# Editing an antibody Fv against a thermonuclease family protein

The target is a thermonuclease family protein from Paracoccaceae, possibly a single domain of it: MARAEEAPILEARVSKVLDGDTFTLSGESRRIRVWGLDAPEWNHQGGSTATSALRNLISGKHLHCAVLDADRYGRLVAQCLLPNGRDIAAEMIRSGTATEYCRYSGGYYGTC

The starting Fv, with its heavy chain (HC) and light chain (LC) each numbered sequentially: VH: QVQLVQSGAEVKKPGASVKVSCKASGYLFRFGFMHWVRQAPGQGLEWIGKIEPFTGETHFNQKFEDRATLTVDRSTSTVYMELSSLRSEDTAVYYCAKELVGVLRYWGQGTTVTVSS VL: DIQMTQSPSSLSASVGDRVTITCRTSGNVYSGVAWYQQKPGKAPKLLIYNAKNLRDAVPSRFSGSGSGTDYTLTISSLQPEDFATYYCQHPYTQLATFGGGTKVEIK

Predicted complex (target, then binder):
Amino acid sequence: MARAEEAPILEARVSKVLDGDTFTLSGESRRIRVWGLDAPEWNHQGGSTATSALRNLISGKHLHCAVLDADRYGRLVAQCLLPNGRDIAAEMIRSGTATEYCRYSGGYYGTC
Amino acid sequence: QVQLVQSGAEVKKPGASVKVSCKASGYLFRFGFMHWVRQAPGQGLEWIGKIEPFTGETHFNQKFEDRATLTVDRSTSTVYMELSSLRSEDTAVYYCAKELVGVLRYWGQGTTVTVSS
Amino acid sequence: DIQMTQSPSSLSASVGDRVTITCRTSGNVYSGVAWYQQKPGKAPKLLIYNAKNLRDAVPSRFSGSGSGTDYTLTISSLQPEDFATYYCQHPYTQLATFGGGTKVEIK
């Protein structure tokens, strides 16, 4: 097993929002999965609302993402910040368009 | 490579103040909070407080609220912890630690502060 | 606020022993528990986050388990380099909270 690496920080503009917790960054081929956020899939109840909310929040913006893990599908699981420093997962949870993924977040966002 | 580099050891007299710095290398500075944790000889970890470098938002352990000040210099990616009205009980190693999503993932090397008459 | 009660406060063990350290929380933390190792004269080092996820390069003899209010750190076969003090911690939005620590000493 390789030495523990510090979580890499990705700094790039959002290129595409795929659903309410998954998007892509310019120059990064792997999808970004928002840490601690649970959003309905795009083709399930509430999914289009969550997708639209995430798109409105981050589309076209320059983000900083601390990569915390990679999942079995090759997505980078990350905490990402808006240019004003606000956490995108926290904003989606506050708006009610997605919920905290308590089994992974451990209650970090305070809504478990 | 991510590093937190702290200022050097300090020896102070009772009643003085000490200011310890913690410089973040790489990109860590913008994420989460920078925490300060101390450890007196032979004792466990004691949380002092934290500061969000981007906003300046601070939170303190009530024990230290009246004596501790946390500040940030964004241009140098450096956080400072100042503890005033020092007593012998404040003799400890002081650590900065960088949180990612609440978990203290990176720790500075520690700064020994000795308070003696 | 969540209180963390760690036990035992110390233990003595031999190389090769299985060691179990517990951390009890005052309320449900939804697996939001981290474990740190600290060797004398060194800063703490993150071993486990989110109760059971090993940080990269942490030896597989370390494991974490638990749910709700009861969490454990297990070292399946203690090695000489594992003699250290171990701390649990619950990440919290307002205040960080550490357990009291468990010192693991050579028998």

All structures and outcomes here are computed, with each effect inferred by comparing predicted interfaces, and none is measured.

## LC Y49R

Framework residue LC Y49 only grazes target L68. For binding to the target, Y49R is predicted to be beneficial, and the variant becomes the current lead. The arginine hydrogen-bonds to the backbone of target L68, and LC R55 now packs against target E5. The longer, flexible donor probably reaches a partner that tyrosine could not.

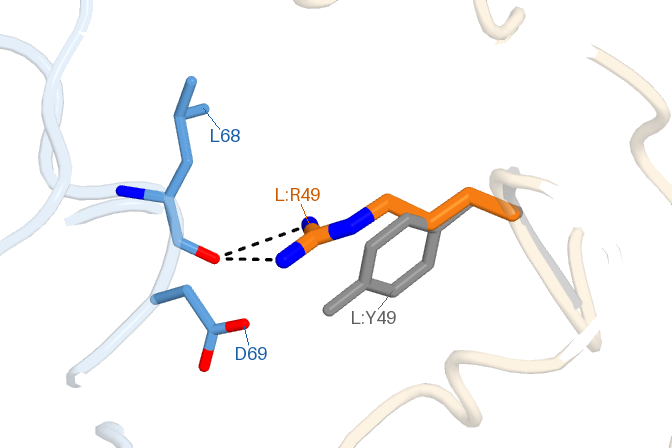
LC Y49R beside target L68 and D69, with the old side chain gray, the new one orange and target residues blue. Dashes in these pictures mark polar contacts in a single prediction; a bond that most other predictions lack is treated as absent in the text.

## HC V101E + LC R55N

HC V101 in CDR-H3 packs against target W35, L68 and Q79, while LC R55 in CDR-L2 forms a salt bridge with target E5. As far as modelled binding goes, this pair is strongly detrimental. The variant has no reliable pose, so its contacts cannot be read. Burying a carboxylate and removing a salt bridge could each be costly.

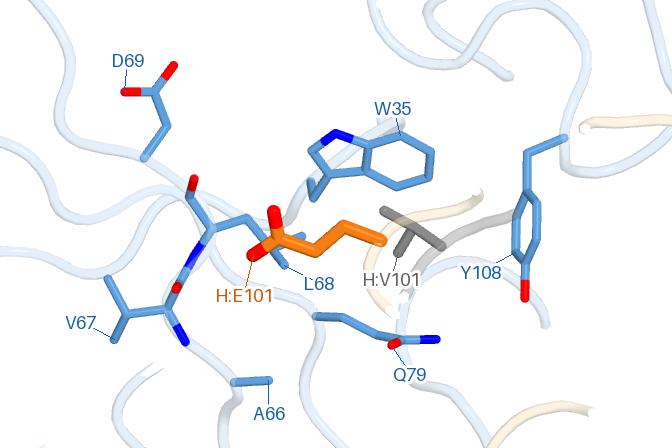
HC V101E, laid onto the earlier pose, near target W35, L68 and Q79.

## HC L100Y

HC L100 in CDR-H3 rests on target L68. Should the binder carry L100Y, its affinity is expected to fall. Tyrosine keeps that contact and hydrogen-bonds to the backbone of target A7, but HC F31 and V101 both lose target Q79. The larger ring may disturb its neighbors' packing.

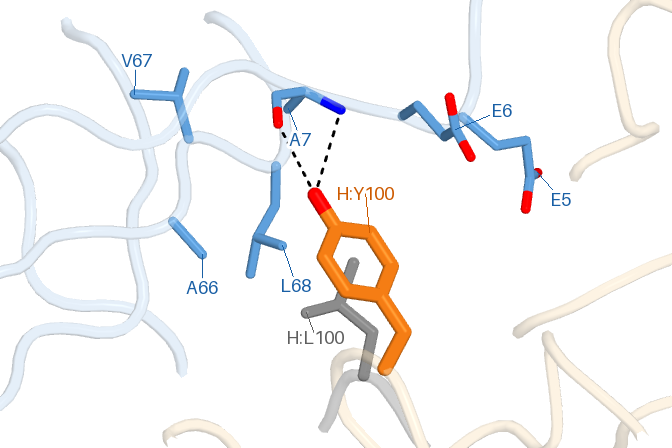
HC L100Y with target A7 and L68.

## LC T93N

LC T93 in CDR-L3 has no consistent contact with the target. Judged against the current lead, T93N improves predicted binding, so it is carried forward. Asparagine makes no stable contact either, and LC R55 stops packing on target E5. These contacts do not explain the gain.

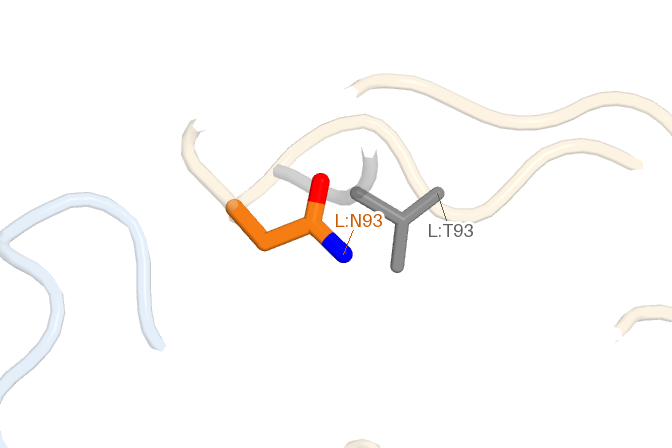
LC T93N, with no target residue close enough to draw.

## HC L28V

In the current lead, HC L28 in CDR-H1 packs against target I9. If L28V goes ahead, the current lead is predicted to remain the better binder. Valine makes no lasting contact and the pose shifts, suggesting that it is too short for this hydrophobic pairing.

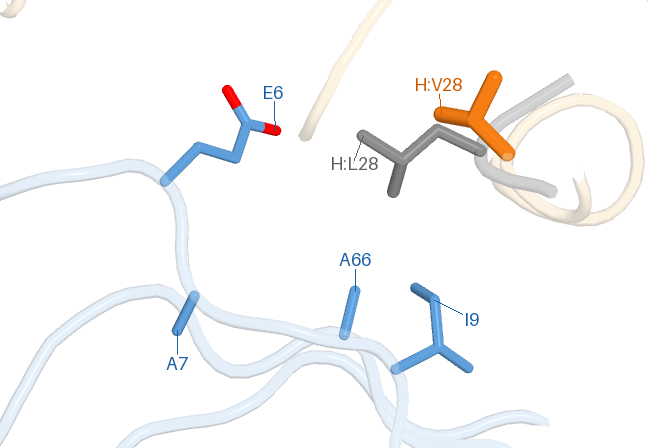
HC L28V near target A7, I9 and A66.

## HC L28K + HC G32T

This variant replaces the same leucine on target I9, along with HC G32, which just brushes target Y108. Against the current lead, the predicted binding advantage lies heavily with the lead. In a shifted pose, lysine forms a salt bridge with target E11, and threonine skims target Q79 and L81. HC F31 loses target C65, A66 and Q79, which probably outweighs the new charge pair, though neither edit can be singled out.

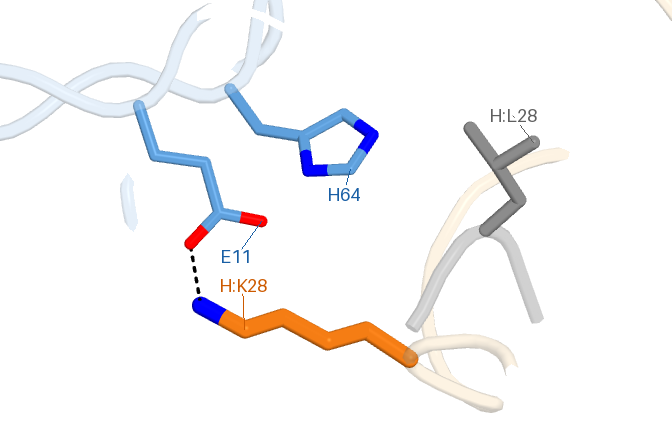
HC L28K with target E11 and H64, the old binder laid onto the new pose.

## HC L28R

Here the leucine against target I9 becomes arginine. For target binding, L28R is predicted to be detrimental. Arginine still packs on I9 and adds a hydrogen bond to the backbone of target A7, while HC V101 gains target Y108. The contacts alone do not account for the loss, but a charged side chain may pay more to shed its water here.

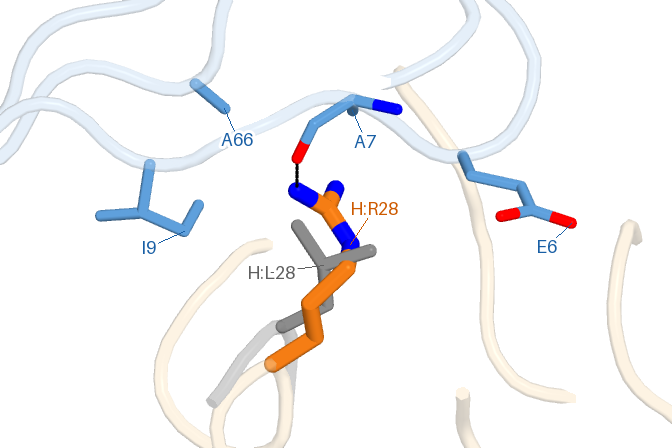
HC L28R with target A7 and I9.

## HC L28D

Aspartate now takes the place of the leucine on target I9. As far as predicted binding goes, L28D is strongly detrimental. The pose shifts, leaving the carboxylate near the like charge of target E11. HC V101 gains target Y108, but HC F31 again loses target C65, A66 and Q79. Taken together, the substitutions suggest that this position suits an uncharged side chain with leucine's reach.

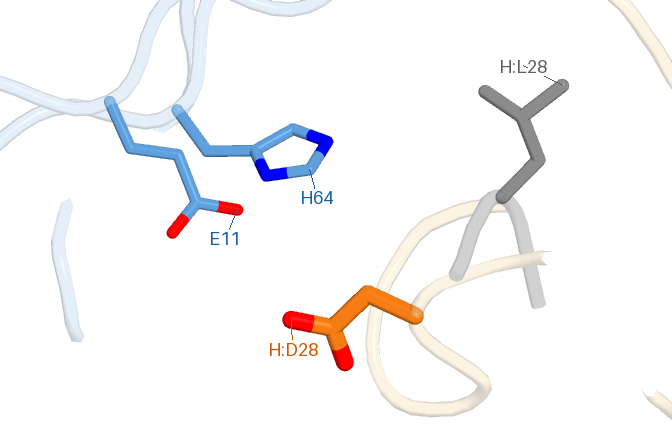
HC L28D with target E11 and H64, the old binder laid onto the new pose.

## HC F33W + HC F54Y

HC F33 in CDR-H1 has no regular target contact, and HC F54 in CDR-H2 lies against target N84 and G85. With both edits, affinity is expected to drop. Tryptophan hardly reaches target Y108, tyrosine keeps only target G85, and HC R30 gains packing on target H64. The added bulk seems to buy little, though the effects cannot be separated.

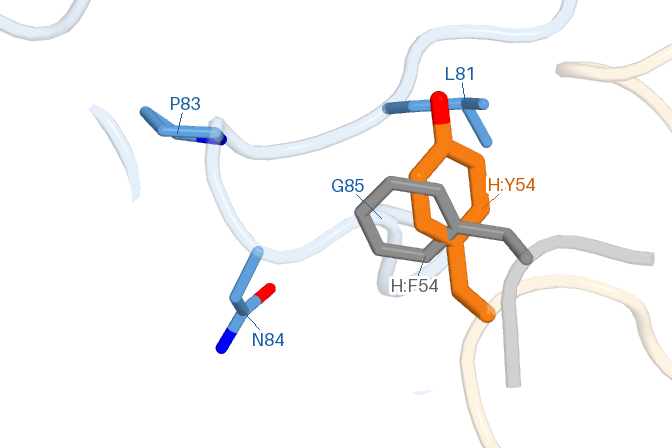
HC F54Y beside target N84 and G85.

## HC V101A + LC N53K

HC V101 packs on target W35, L68 and Q79, whereas LC N53 in CDR-L2 holds no steady contact. Judged against the current lead, the pair confers improved binding in the model, and both edits are kept.

Alanine retains target W35 and L68 and hydrogen-bonds through its backbone to target Q79, while lysine forms a salt bridge with target D69. LC Q94 also gains packing and a backbone hydrogen bond with target Y108, although HC F54 and L100 lose their packing. A closer approach by CDR-H3 and the new charge pair could both contribute.

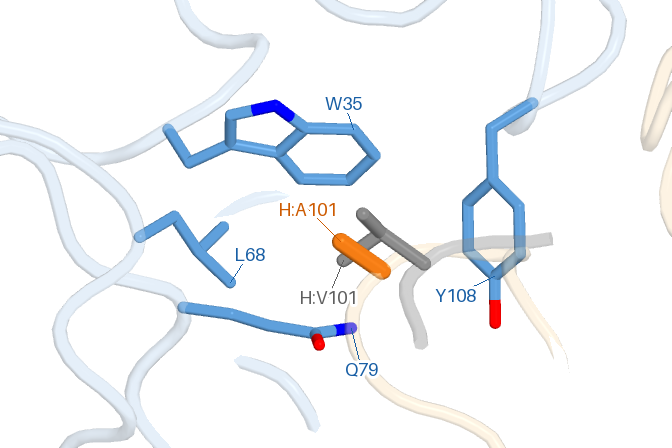
HC V101A with target W35, L68, Q79 and Y108.

## HC R30L

HC R30 in CDR-H1 packs on target H64 and hydrogen-bonds to it. If R30L goes ahead, the current lead is expected to stay the stronger binder. Leucine only skims target L81, and although HC F54 regains target N84 and G85, this apparently does not make up for losing the histidine contact.

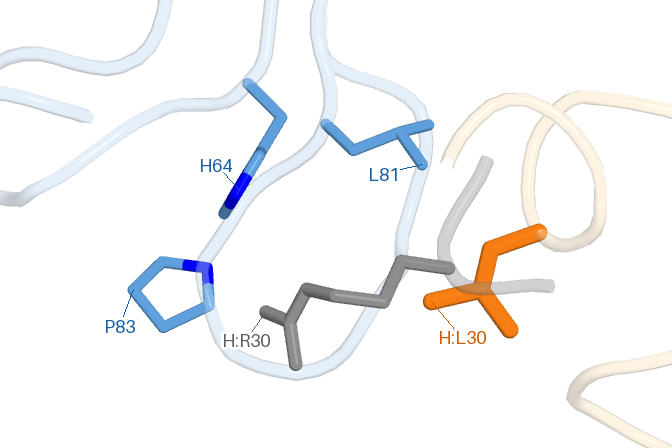
HC R30L near target H64 and L81.

## LC Q94R

LC Q94 in CDR-L3 packs against target Y108, and their backbones share a hydrogen bond. Comparing Q94R with the current lead, predicted binding favors the lead. Arginine makes no stable contact, HC Y27 trades target I9 for H64, and HC L100 regains target L68. Since even the backbone bond disappears, the side chain probably influences how the loop sits.

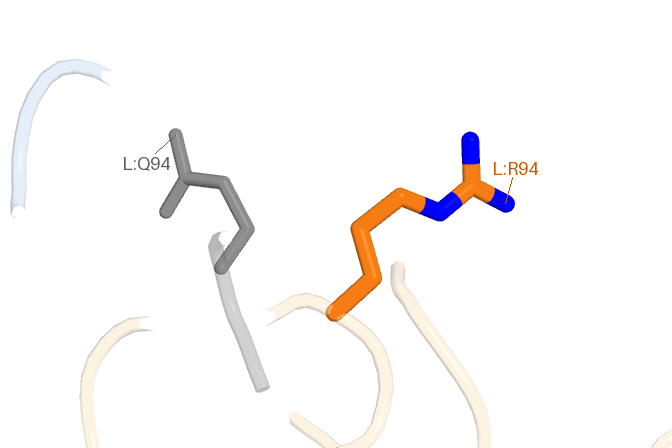
LC Q94R, with the old binder laid onto the new pose and no target residue close enough to draw.

## HC R30L + LC Q94R

This variant combines the previous two edits, replacing the residues that meet target H64 and Y108. For binding to the target, the combination is predicted to be detrimental. Again leucine merely grazes target L81 and arginine finds no steady partner. HC Y27 gains target H64 and HC F54 regains target N84 and G85, but neither edit appears to rescue the other.

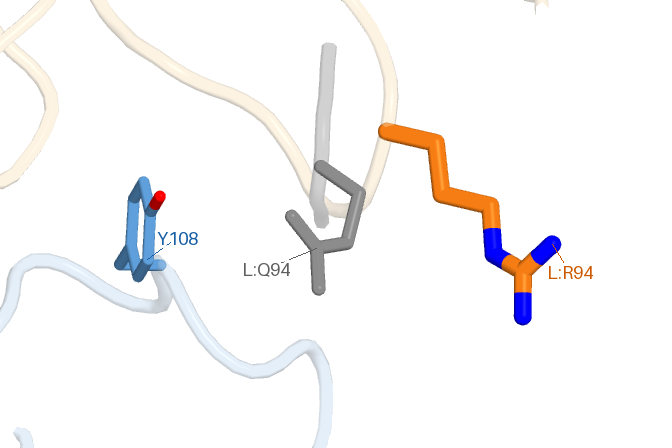
LC Q94R with target Y108.

## HC E99D

HC E99 in CDR-H3 hydrogen-bonds to target Y108 and packs against it. As far as computed binding goes, E99D is roughly neutral, and the current lead stays. The shorter aspartate scarcely reaches Y108, and the pose shifts. HC Y27 gains target H64 and HC F33 gains target Y108, while LC Y30 loses target G106 and C112 and LC Y92 loses target G107. These changes may about cancel.

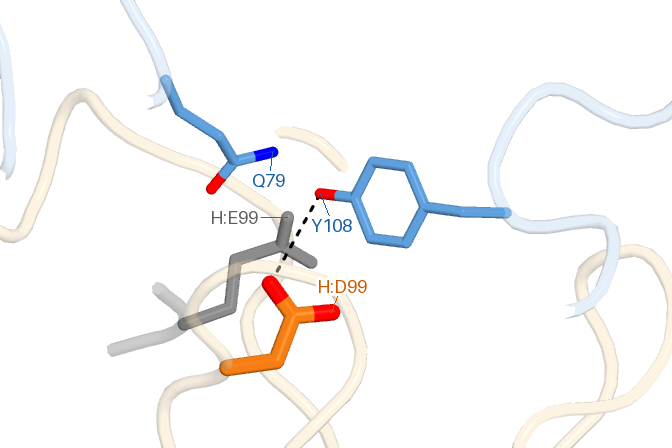
HC E99D near target Q79 and Y108.

## LC G32A

LC G32 in CDR-L1 lightly touches target G106. Should the binder carry G32A, its affinity is predicted to fall. Alanine packs on G106, and HC F54 and LC R55 recover contacts, but LC Y30 loses target C112 and LC Q94 loses its hold on target Y108. Even a methyl group may keep this target loop from settling in.

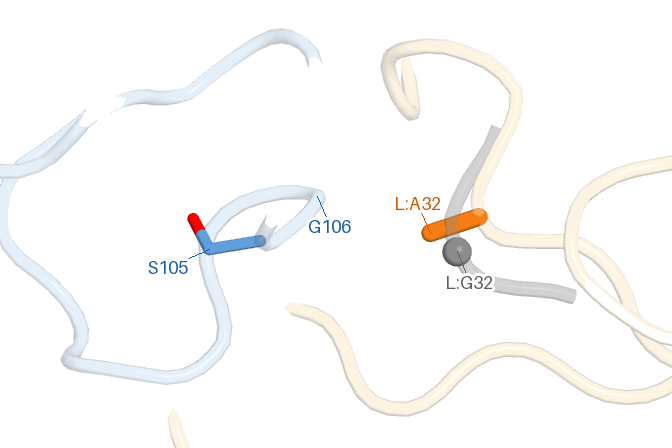
LC G32A beside target S105 and G106.

## LC P91F

LC P91 in CDR-L3 makes only glancing contact with target Y108. Judged against the current lead, P91F confers better predicted binding and is adopted. Phenylalanine packs on Y108, plausibly filling space that proline left open. Elsewhere, HC E52 meets target G85, and LC R55 forms a salt bridge with target E6, though LC D56 also comes near that like charge.

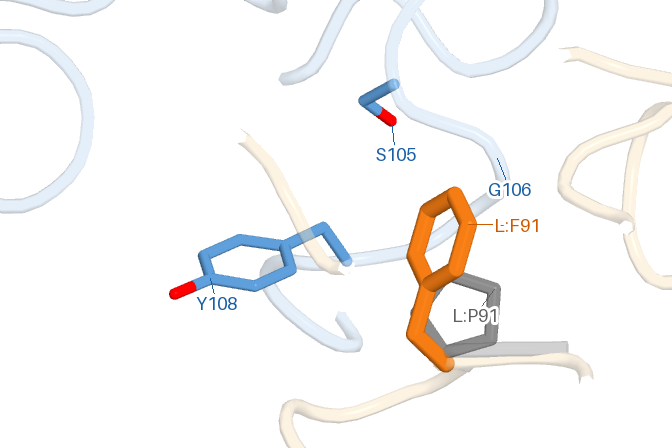
LC P91F with target S105, G106 and Y108.

## The resulting design and what the target favors

The best design carries HC V101A + LC Y49R + LC N53K + LC P91F + LC T93N. It has a confidently modelled interface and is predicted to bind far better than the start: VH: QVQLVQSGAEVKKPGASVKVSCKASGYLFRFGFMHWVRQAPGQGLEWIGKIEPFTGETHFNQKFEDRATLTVDRSTSTVYMELSSLRSEDTAVYYCAKELAGVLRYWGQGTTVTVSS VL: DIQMTQSPSSLSASVGDRVTITCRTSGNVYSGVAWYQQKPGKAPKLLIRNAKKLRDAVPSRFSGSGSGTDYTLTISSLQPEDFATYYCQHFYNQLATFGGGTKVEIK

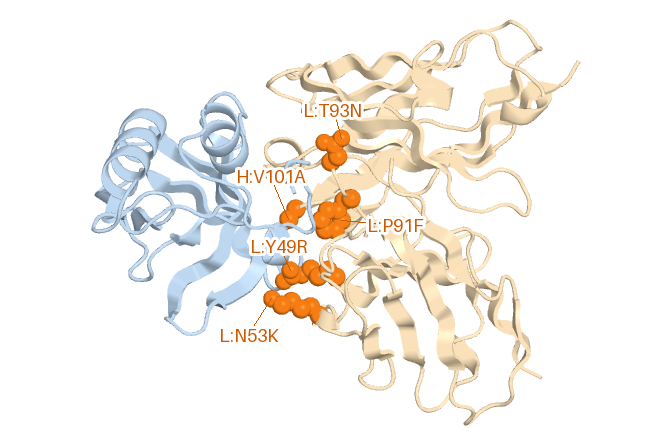
The whole final complex, with the target pale blue, the binder pale orange and side chains that differ from the start shown as orange spheres.

The predictions favor a close fit around the target's G106–C112 loop. Target Y108 takes an aromatic partner at LC 91, glutamine at LC 94 and a hydrogen bond from HC E99, although aspartate there does about as well. LC Y30 and Y92 pack along the loop, and LC N93 now forms backbone hydrogen bonds with target G107 and Y108. Glycine is preferred to alanine at LC 32.

On the target's strands, the models favor nonpolar packing edged by polar contacts. HC F31 covers target I9, H64, C65, A66, Q79 and L81, with HC Y27 on I9 and HC R30 on H64. A small, nonpolar residue fits at HC 101, against target W35 and L68. Leucine is preferred at HC 28 and 100, even though neither keeps a steady contact in the final model.

Basic side chains appear to suit the nearby backbone and acidic residues: LC R49 bonds to the backbone of target L68, LC K53 pairs with target D69, and LC R55 and HC R105 pair with target E6.

The predictions argue against charge at HC 28, leucine at HC 30, arginine at LC 94 and, less certainly, acid at HC 101. A new hydrogen bond or salt bridge seems a poor trade when it costs HC F31 its packing.